# Minibinder mutations against a PAAR motif protein

The target was a PAAR motif protein from Burkholderiaceae.

Target sequence: MRDISGRDVAREGDTTDHGGTVTEGASDYTQLGIPVALDGHLVECPKCGGTYPIIATGSMTHKGKRVAYLGDKTACGAVLMRRV

Starting binder sequence: GRKILKKLILYLKGGGYFSAIIFEENDRLWLEISFAEKGEPAEESFKIPLDAYDEFEENFKEHEDMRKFFRELRKLLQ

Co-folded model of the target and the binder:
Amino acid sequence: MRDISGRDVAREGDTTDHGGTVTEGASDYTQLGIPVALDGHLVECPKCGGTYPIIATGSMTHKGKRVAYLGDKTACGAVLMRRV
Amino acid sequence: GRKILKKLILYLKGGGYFSAIIFEENDRLWLEISFAEKGEPAEESFKIPLDAYDEFEENFKEHEDMRKFFRELRKLLQ
Repeated sequence: MRDISGRDVAREGDTTDHGGTVTEGASDYTQLGIPVALDGHLVECPKCGGTYPIIATGSMTHKGKRVAYLGDKTACGAVLMRRV
Repeated sequence: GRKILKKLILYLKGGGYFSAIIFEENDRLWLEISFAEKGEPAEESFKIPLDAYDEFEENFKEHEDMRKFFRELRKLLQ
């Protein structure tokens, strides 16, 4: 499924290719009822041993923070992906 | 829950639609935008506070169909 811009937004509960999980999202910006993740939102990463912020590089923003999309990376280099 | 205040549907060439509802929930005004392919229920939706509308619209300024949709939606906000 796609956002209106043709890309899938990342959301709280999404996973990473390091086996991590997005633990934050904007409570006032939801997609199908799930909070959308923004730049700086935290991701727990078992491979790297800690929490790491999302580095969002797209142009879409919410309240001044960039919206994260699937394919964006965290500070530890993990790539965001849809949870299963 | 929600008290629907206004609603818009814009049908696209080739099938499908964009729709929006403006509603009140928990003493706040919200905008929910959905889109779907022809013959399908809405598969995607976004819910944002109505006060974030201008920023949301700006994010889609490069999308021709979305500009038409937002033009119609802004008429409802007046």

All structures and binding effects described here were computed, not measured.

## The first helix and the fourth strand

The first candidate put glycine in place of Asp51 and arginine in place of Glu55, both in the binder's first helix. Asp51 had formed a salt bridge with target Lys63. Glu55 had rested against target Thr61 and His62, hydrogen bonding to Thr61 and the backbone of Lys63 and Gly64. Computed binding went down, and no reliable complex emerged. Removing acids beside a lysine was a plausible cause, though neither mutation could be singled out. The starting design remained the incumbent, the best so far.

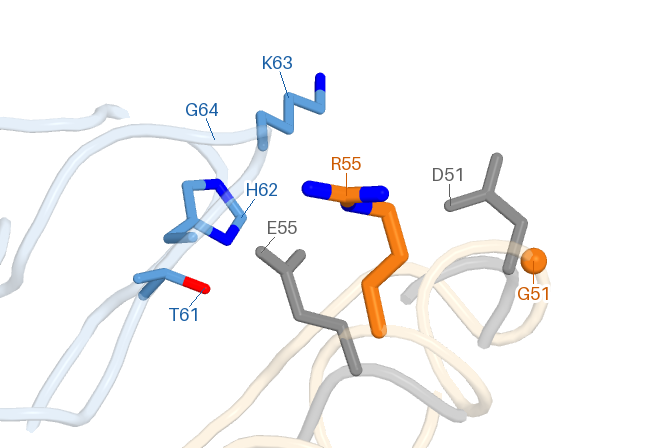
Glycine in place of Asp51 and arginine in place of Glu55, with old side chains gray, new ones orange, and target Thr61 through Gly64 blue. The close-ups each come from a single predicted structure, whose polar contacts are dashed; the description keeps to bonds found in a majority of the models.

Next came arginine in place of Pro49, which lay against target Asp28 from the fourth strand, and phenylalanine in place of Tyr53, a helix residue without a lasting target contact. Computed binding held about level, so neither was kept. Arg49 still met Asp28, and Phe53 stayed uninvolved. Arg49 sat near target Lys63 while binder Arg28 no longer did, perhaps trading one repulsion for another.

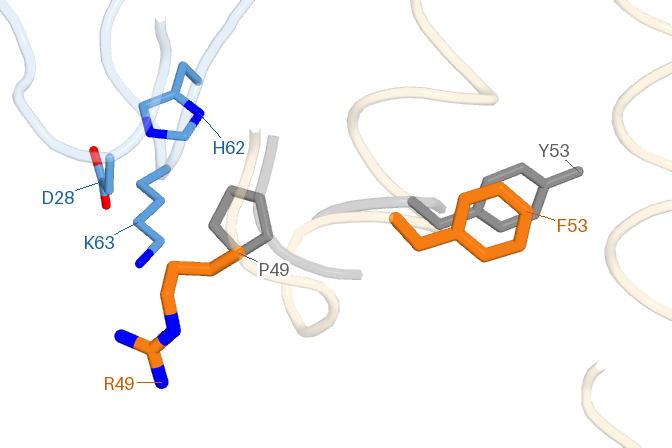
Arginine in place of Pro49 and phenylalanine in place of Tyr53, with target Asp28, His62 and Lys63.

Glutamine in place of Glu44 neutralized a fourth-strand residue that touched target Met1, hydrogen bonded to Gln31 and lay near the similarly charged Asp8. There was little change in computed binding. Gln44 kept only the Gln31 bond, so relief from repulsion may have offset the lost packing.

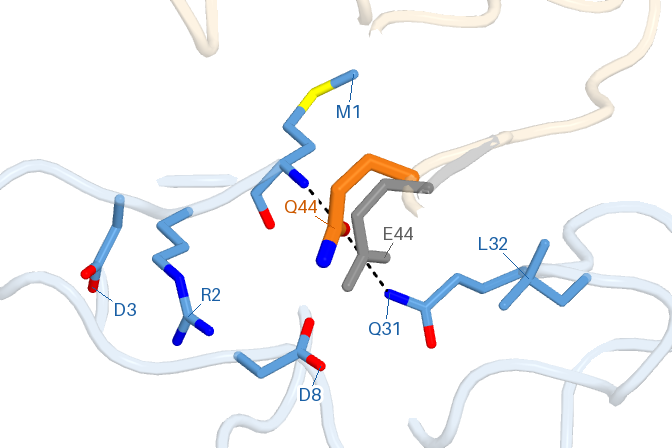
Glutamine in place of Glu44, with target residues including Met1, Asp8 and Gln31.

Another candidate combined arginine in place of Phe35, a third-strand contact of target Ile4, with proline in place of Glu55, which held the target's Thr61–Gly64 loop. Computed binding fell, leaving the binder's placement uncertain. Either mutation could have been responsible: arginine brings charge to a hydrophobic contact, and proline disrupts helices.

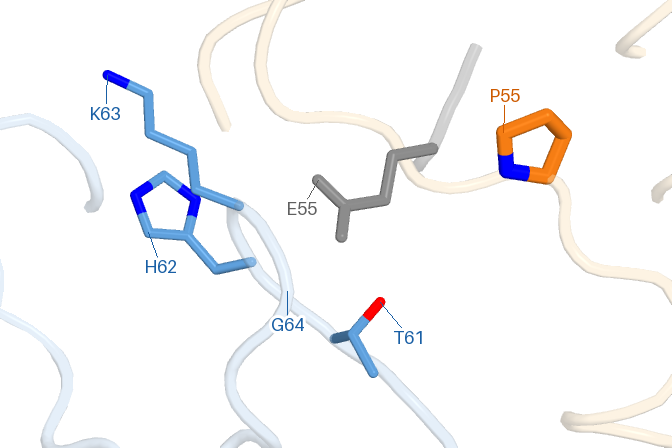
Proline in place of Glu55, with target Thr61 through Gly64.

Phenylalanine in place of Glu55 changed the same loop contact, alongside arginine in place of Lys47, whose backbone bonded to that of target Thr30. The pair sent computed binding down and gave no dependable structure. Arginine retains the backbone groups of lysine, whereas phenylalanine cannot reproduce a carboxylate's hydrogen bonds, making position 55 the likelier, though unproven, cause.

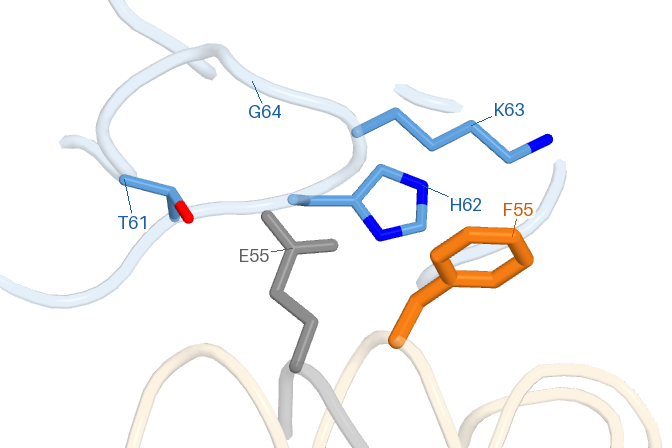
Phenylalanine in place of Glu55, with target Thr61 through Gly64.

Threonine in place of Ser45 added a methyl group where the fourth strand paired with the backbone of target Leu32. Computed binding dropped. With no trustworthy complex, the contacts offered no explanation, although branching so near the backbone might have crowded the pairing.

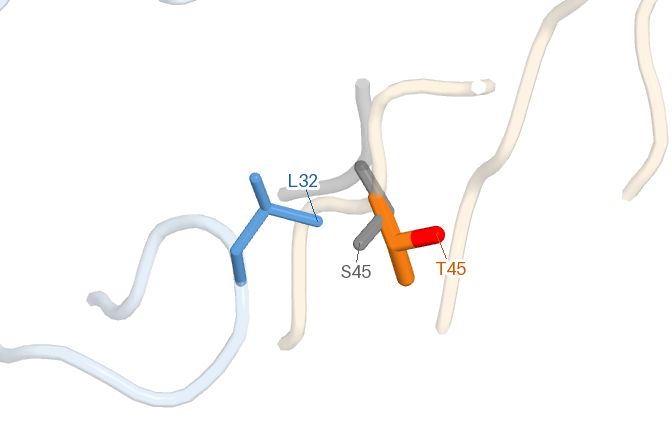
Threonine in place of Ser45, with target Leu32.

Glutamine in place of Asp51 changed only the salt-bridge partner of target Lys63. Computed binding went down, and the binder found no well-defined position. Both glutamine and the earlier glycine lack a negative charge, suggesting that the charge helped hold the starting design.

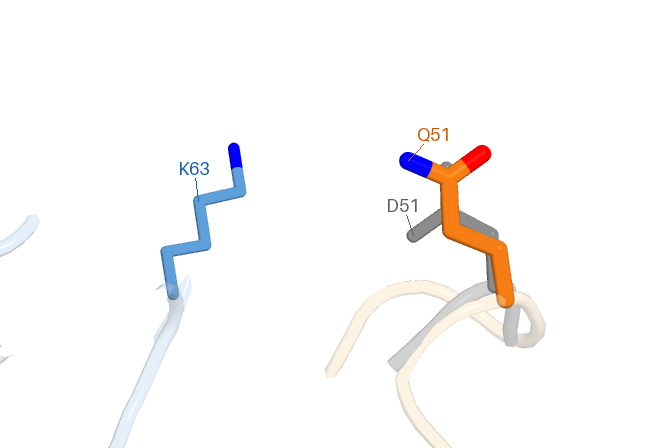
Glutamine in place of Asp51, with target Lys63.

The next candidate carried isoleucine in place of Arg28, a third-strand positive charge near target Lys63, and aspartate in place of Ser45, the backbone partner of target Leu32. Computed binding stayed much the same. Ile28 made no persistent contact. Asp45 kept the pairing and gained a hydrogen bond to target Gln31 as binder Glu44 lost its own, possibly an even exchange.

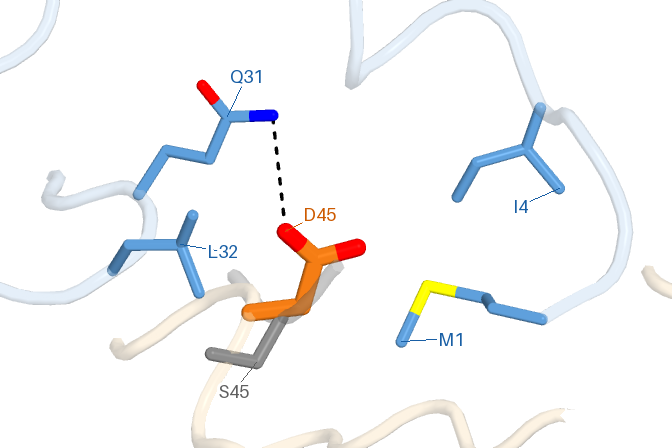
Aspartate in place of Ser45, with target Met1, Ile4, Gln31 and Leu32.

Asparagine in place of Ser45 and threonine in place of Lys47 altered the residues paired with target Leu32 and Thr30. This left computed binding essentially unchanged. Both backbone bonds survived, and Asn45 added packing and another hydrogen bond to Leu32. The pairing itself apparently mattered more than these extras.

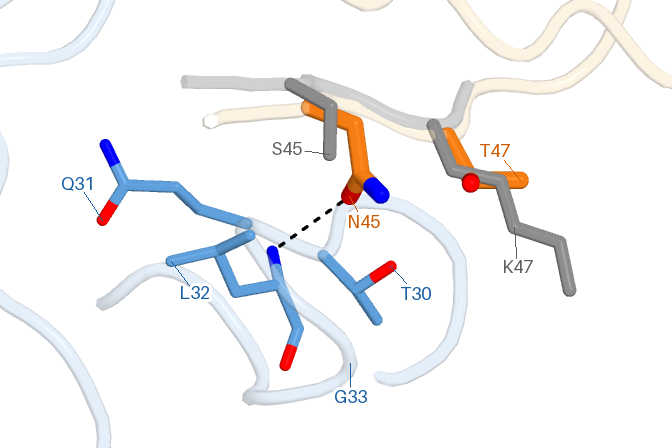
Asparagine in place of Ser45 and threonine in place of Lys47, with target Thr30 through Gly33.

Leucine in place of Arg28, near target Lys63, came with methionine in place of Ala52, a helix residue that only grazed target His62 and Lys63. Computed binding hardly moved. Leu28 had no regular partner, and Met52 lay against both target residues. Covering such polar side chains may have offered little hydrophobic benefit.

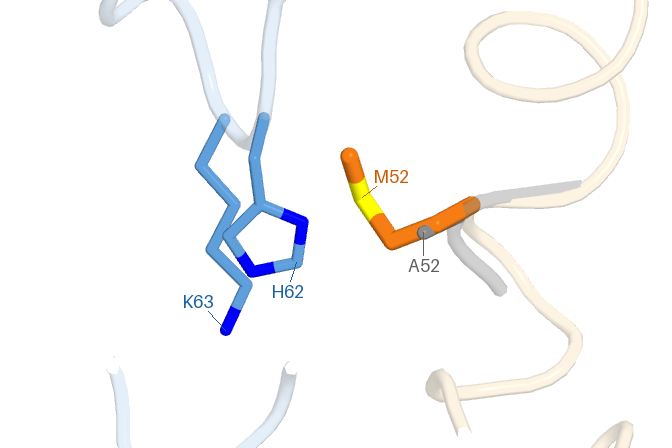
Methionine in place of Ala52, with target His62 and Lys63.

Threonine in place of Lys47, opposite target Thr30, returned with aspartate in place of Glu55, shortening the acid that held the target loop. Computed binding declined, with no credible arrangement of the chains. Thr47 had been tolerated in another pairing, so aspartate's shorter reach was the main suspect.

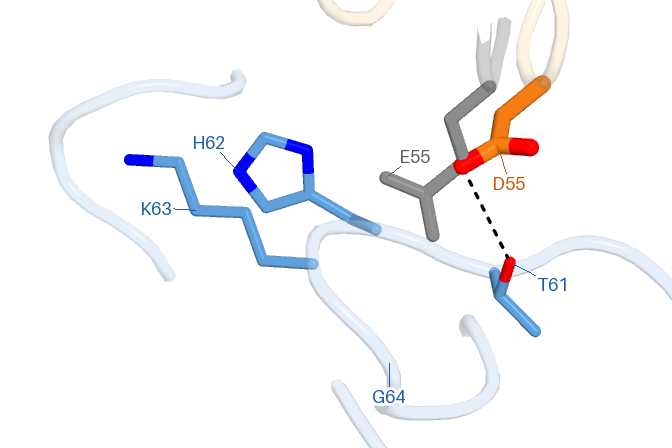
Aspartate in place of Glu55, with target Thr61 through Gly64.

Histidine in place of Lys47, again at the pairing with target Thr30, accompanied tyrosine in place of Phe56, whose ring met target Ile4 and Tyr29. The result was lower computed binding and an unresolved complex. Burying a hydroxyl may have been costly, but the histidine could not be ruled out.

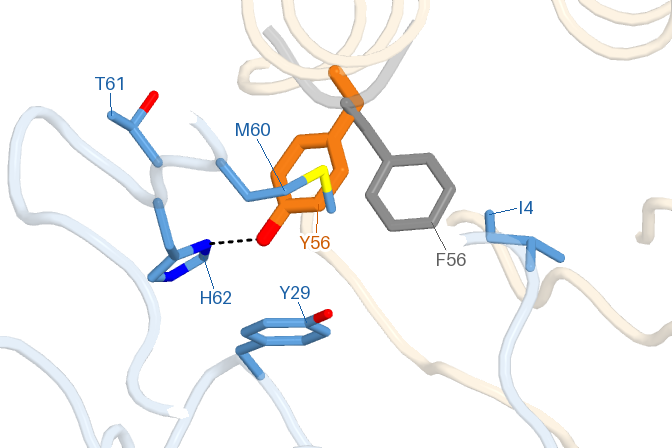
Tyrosine in place of Phe56, with target residues including Ile4, Tyr29 and Met60.

Proline in place of Glu55 was then tried alone, removing the side chain bonded to the target's Thr61–Gly64 loop. Computed binding went down, and the binder could not be placed reliably. Helix distortion may have contributed, but every replacement here was consistent with a need for glutamate's combination of length and hydrogen bonding.

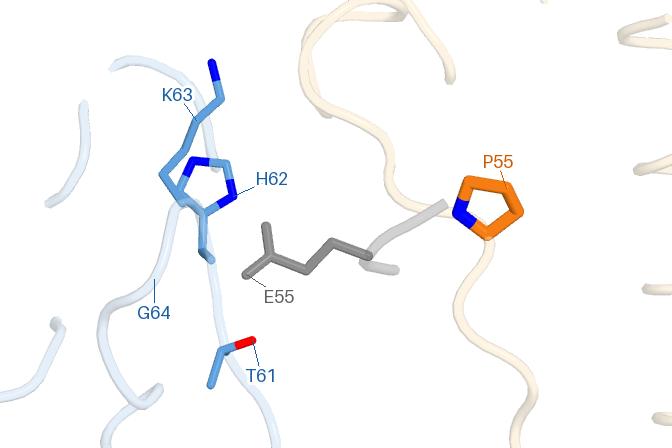
Proline in place of Glu55, overlaid on the incumbent's pose, with target Thr61 through Gly64.

## Around the target's N-terminal segment

Still on the starting design, a candidate introduced arginine in place of Glu37 in the third strand and phenylalanine in place of His63 in the loop after the first helix. Neither old residue had touched the target consistently. Computed binding went up sharply, and this became the incumbent.

Binder Phe63 settled against target Ser5 and Met60, while Arg37 brushed target Ile4. Binder Glu40 gained a salt bridge to target Arg2 and binder Phe60 reached target Asp3, though binder Phe56 lost target Tyr29. The new ring plausibly extended the hydrophobic interface, but the two mutations were never tested separately.

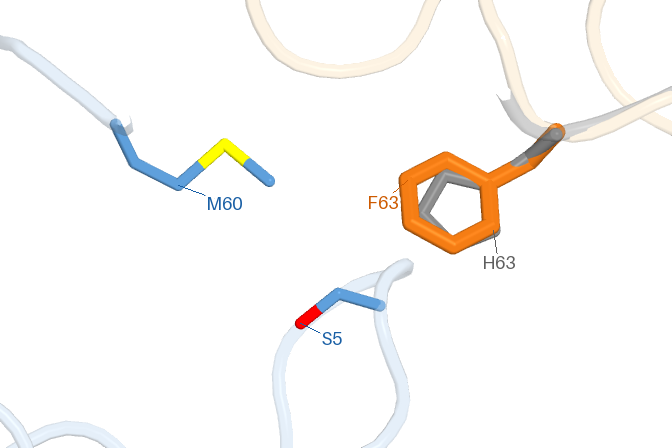
Phenylalanine in place of His63, with target Ser5 and Met60.

This incumbent received tyrosine in place of Glu43, a loop residue in slight contact with target Leu32, and tryptophan in place of Ser45, that leucine's backbone partner. Computed binding fell steeply, and no convincing complex formed. The bulky indole may have obstructed the pairing, although the tyrosine could also have contributed.

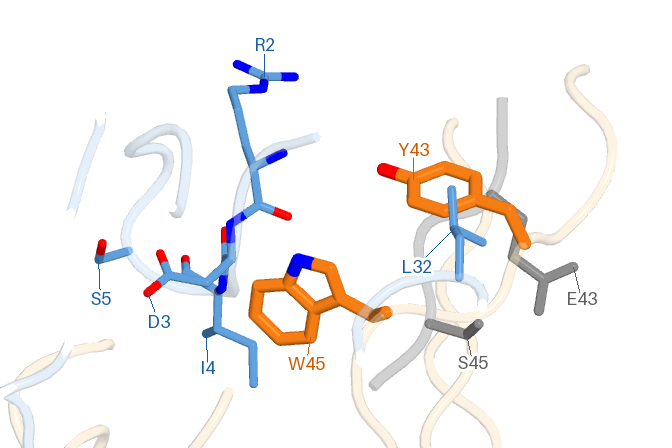
Tyrosine in place of Glu43 and tryptophan in place of Ser45, overlaid on the incumbent's pose, with target Arg2 through Ser5 and Leu32.

Methionine in place of Ile48 changed a fourth-strand side chain resting on target Tyr29. Computed binding rose, and the mutation joined the incumbent. Met48 kept the same partner. Binder Glu44 gained contact with target Arg2, while binder Glu40 lost its salt bridge and binder Phe60 lost contact with target Ser5. These shifts did not clearly explain the gain; a flexible, unbranched chain may simply have fitted the aromatic ring better.

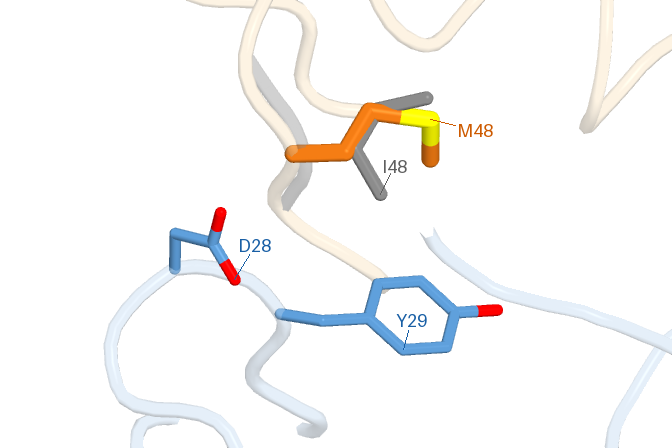
Methionine in place of Ile48, with target Asp28 and Tyr29.

Glutamine in place of Glu44 was tried again, now that the glutamate touched target Met1 and Arg2 and hydrogen bonded to Gln31 and the Arg2 backbone. Computed binding was about steady, and the incumbent stayed. Gln44 retained Met1 and Gln31, but both it and binder Phe46 lost target Arg2, suggesting that those contacts added little.

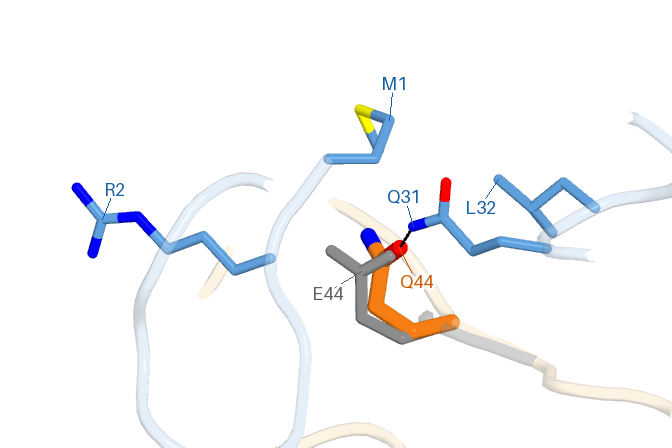
Glutamine in place of Glu44, with target Met1, Arg2, Gln31 and Leu32.

Tyrosine in place of Phe60 added a hydroxyl to a first-helix ring lying against target Asp3, Ile4 and Met60. Computed binding went down. Tyr60 kept Met60 but exchanged the other two for target Met1, which binder Phe35 and Phe46 also picked up. Binder Phe18 and Phe35 both lost target Ile4, so the polar group seemed to unsettle the surrounding hydrophobic cluster.

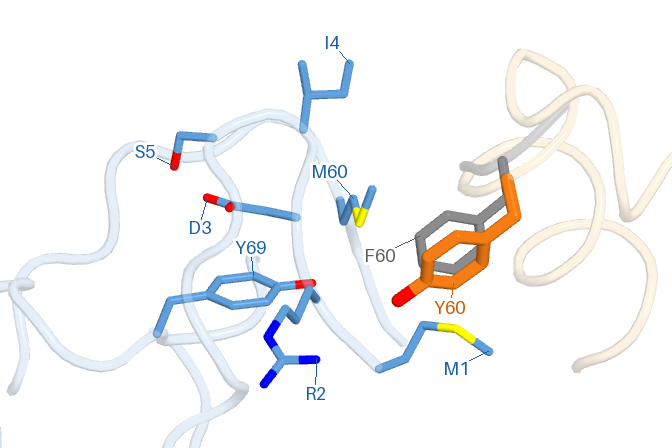
Tyrosine in place of Phe60, with target residues including Met1, Asp3, Ile4 and Met60.

## The whole interface

The best design carried arginine in place of Glu37, methionine in place of Ile48 and phenylalanine in place of His63. Its computed binding was far above that of the start, and its interface was predicted with confidence.

Final binder sequence: GRKILKKLILYLKGGGYFSAIIFEENDRLWLEISFARKGEPAEESFKMPLDAYDEFEENFKEFEDMRKFFRELRKLLQ

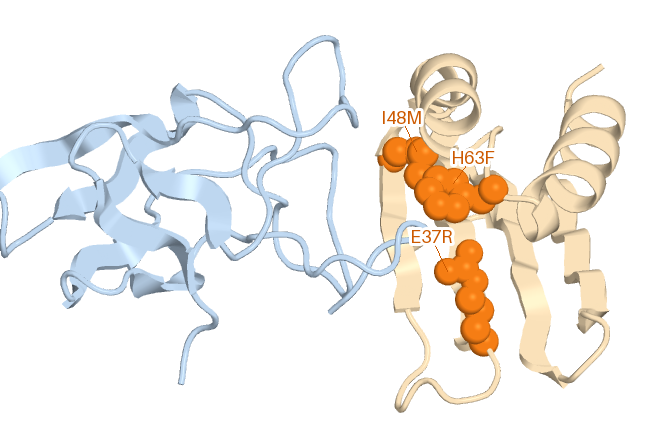
The final complex, with the target pale blue, the binder pale orange and the mutated side chains as orange spheres.

The predictions favored a hydrophobic cluster around target Ile4, built from binder Phe18, Phe35, Phe56, Phe60, Phe63 and Met66, with Phe60 and Phe63 also covering target Met60. Binder Arg37 lay against Ile4 and hydrogen bonded to its backbone. Tyrosine was disfavored at binder position 60, and possibly at 56.

Along the fourth strand, they favored backbone pairing of binder positions 45 and 47 with target Leu32 and Thr30, with Phe46 and a methionine at 48 against target Tyr29. Position 45 accepted serine, aspartate or asparagine, whereas threonine and probably tryptophan were residues to avoid. Position 44 took glutamate or glutamine.

At the target's Thr61–Gly64 loop, they favored keeping binder Glu55, since every candidate that replaced it lowered computed binding. Binder Asp51 was also best retained, although its salt bridge was absent from the final model.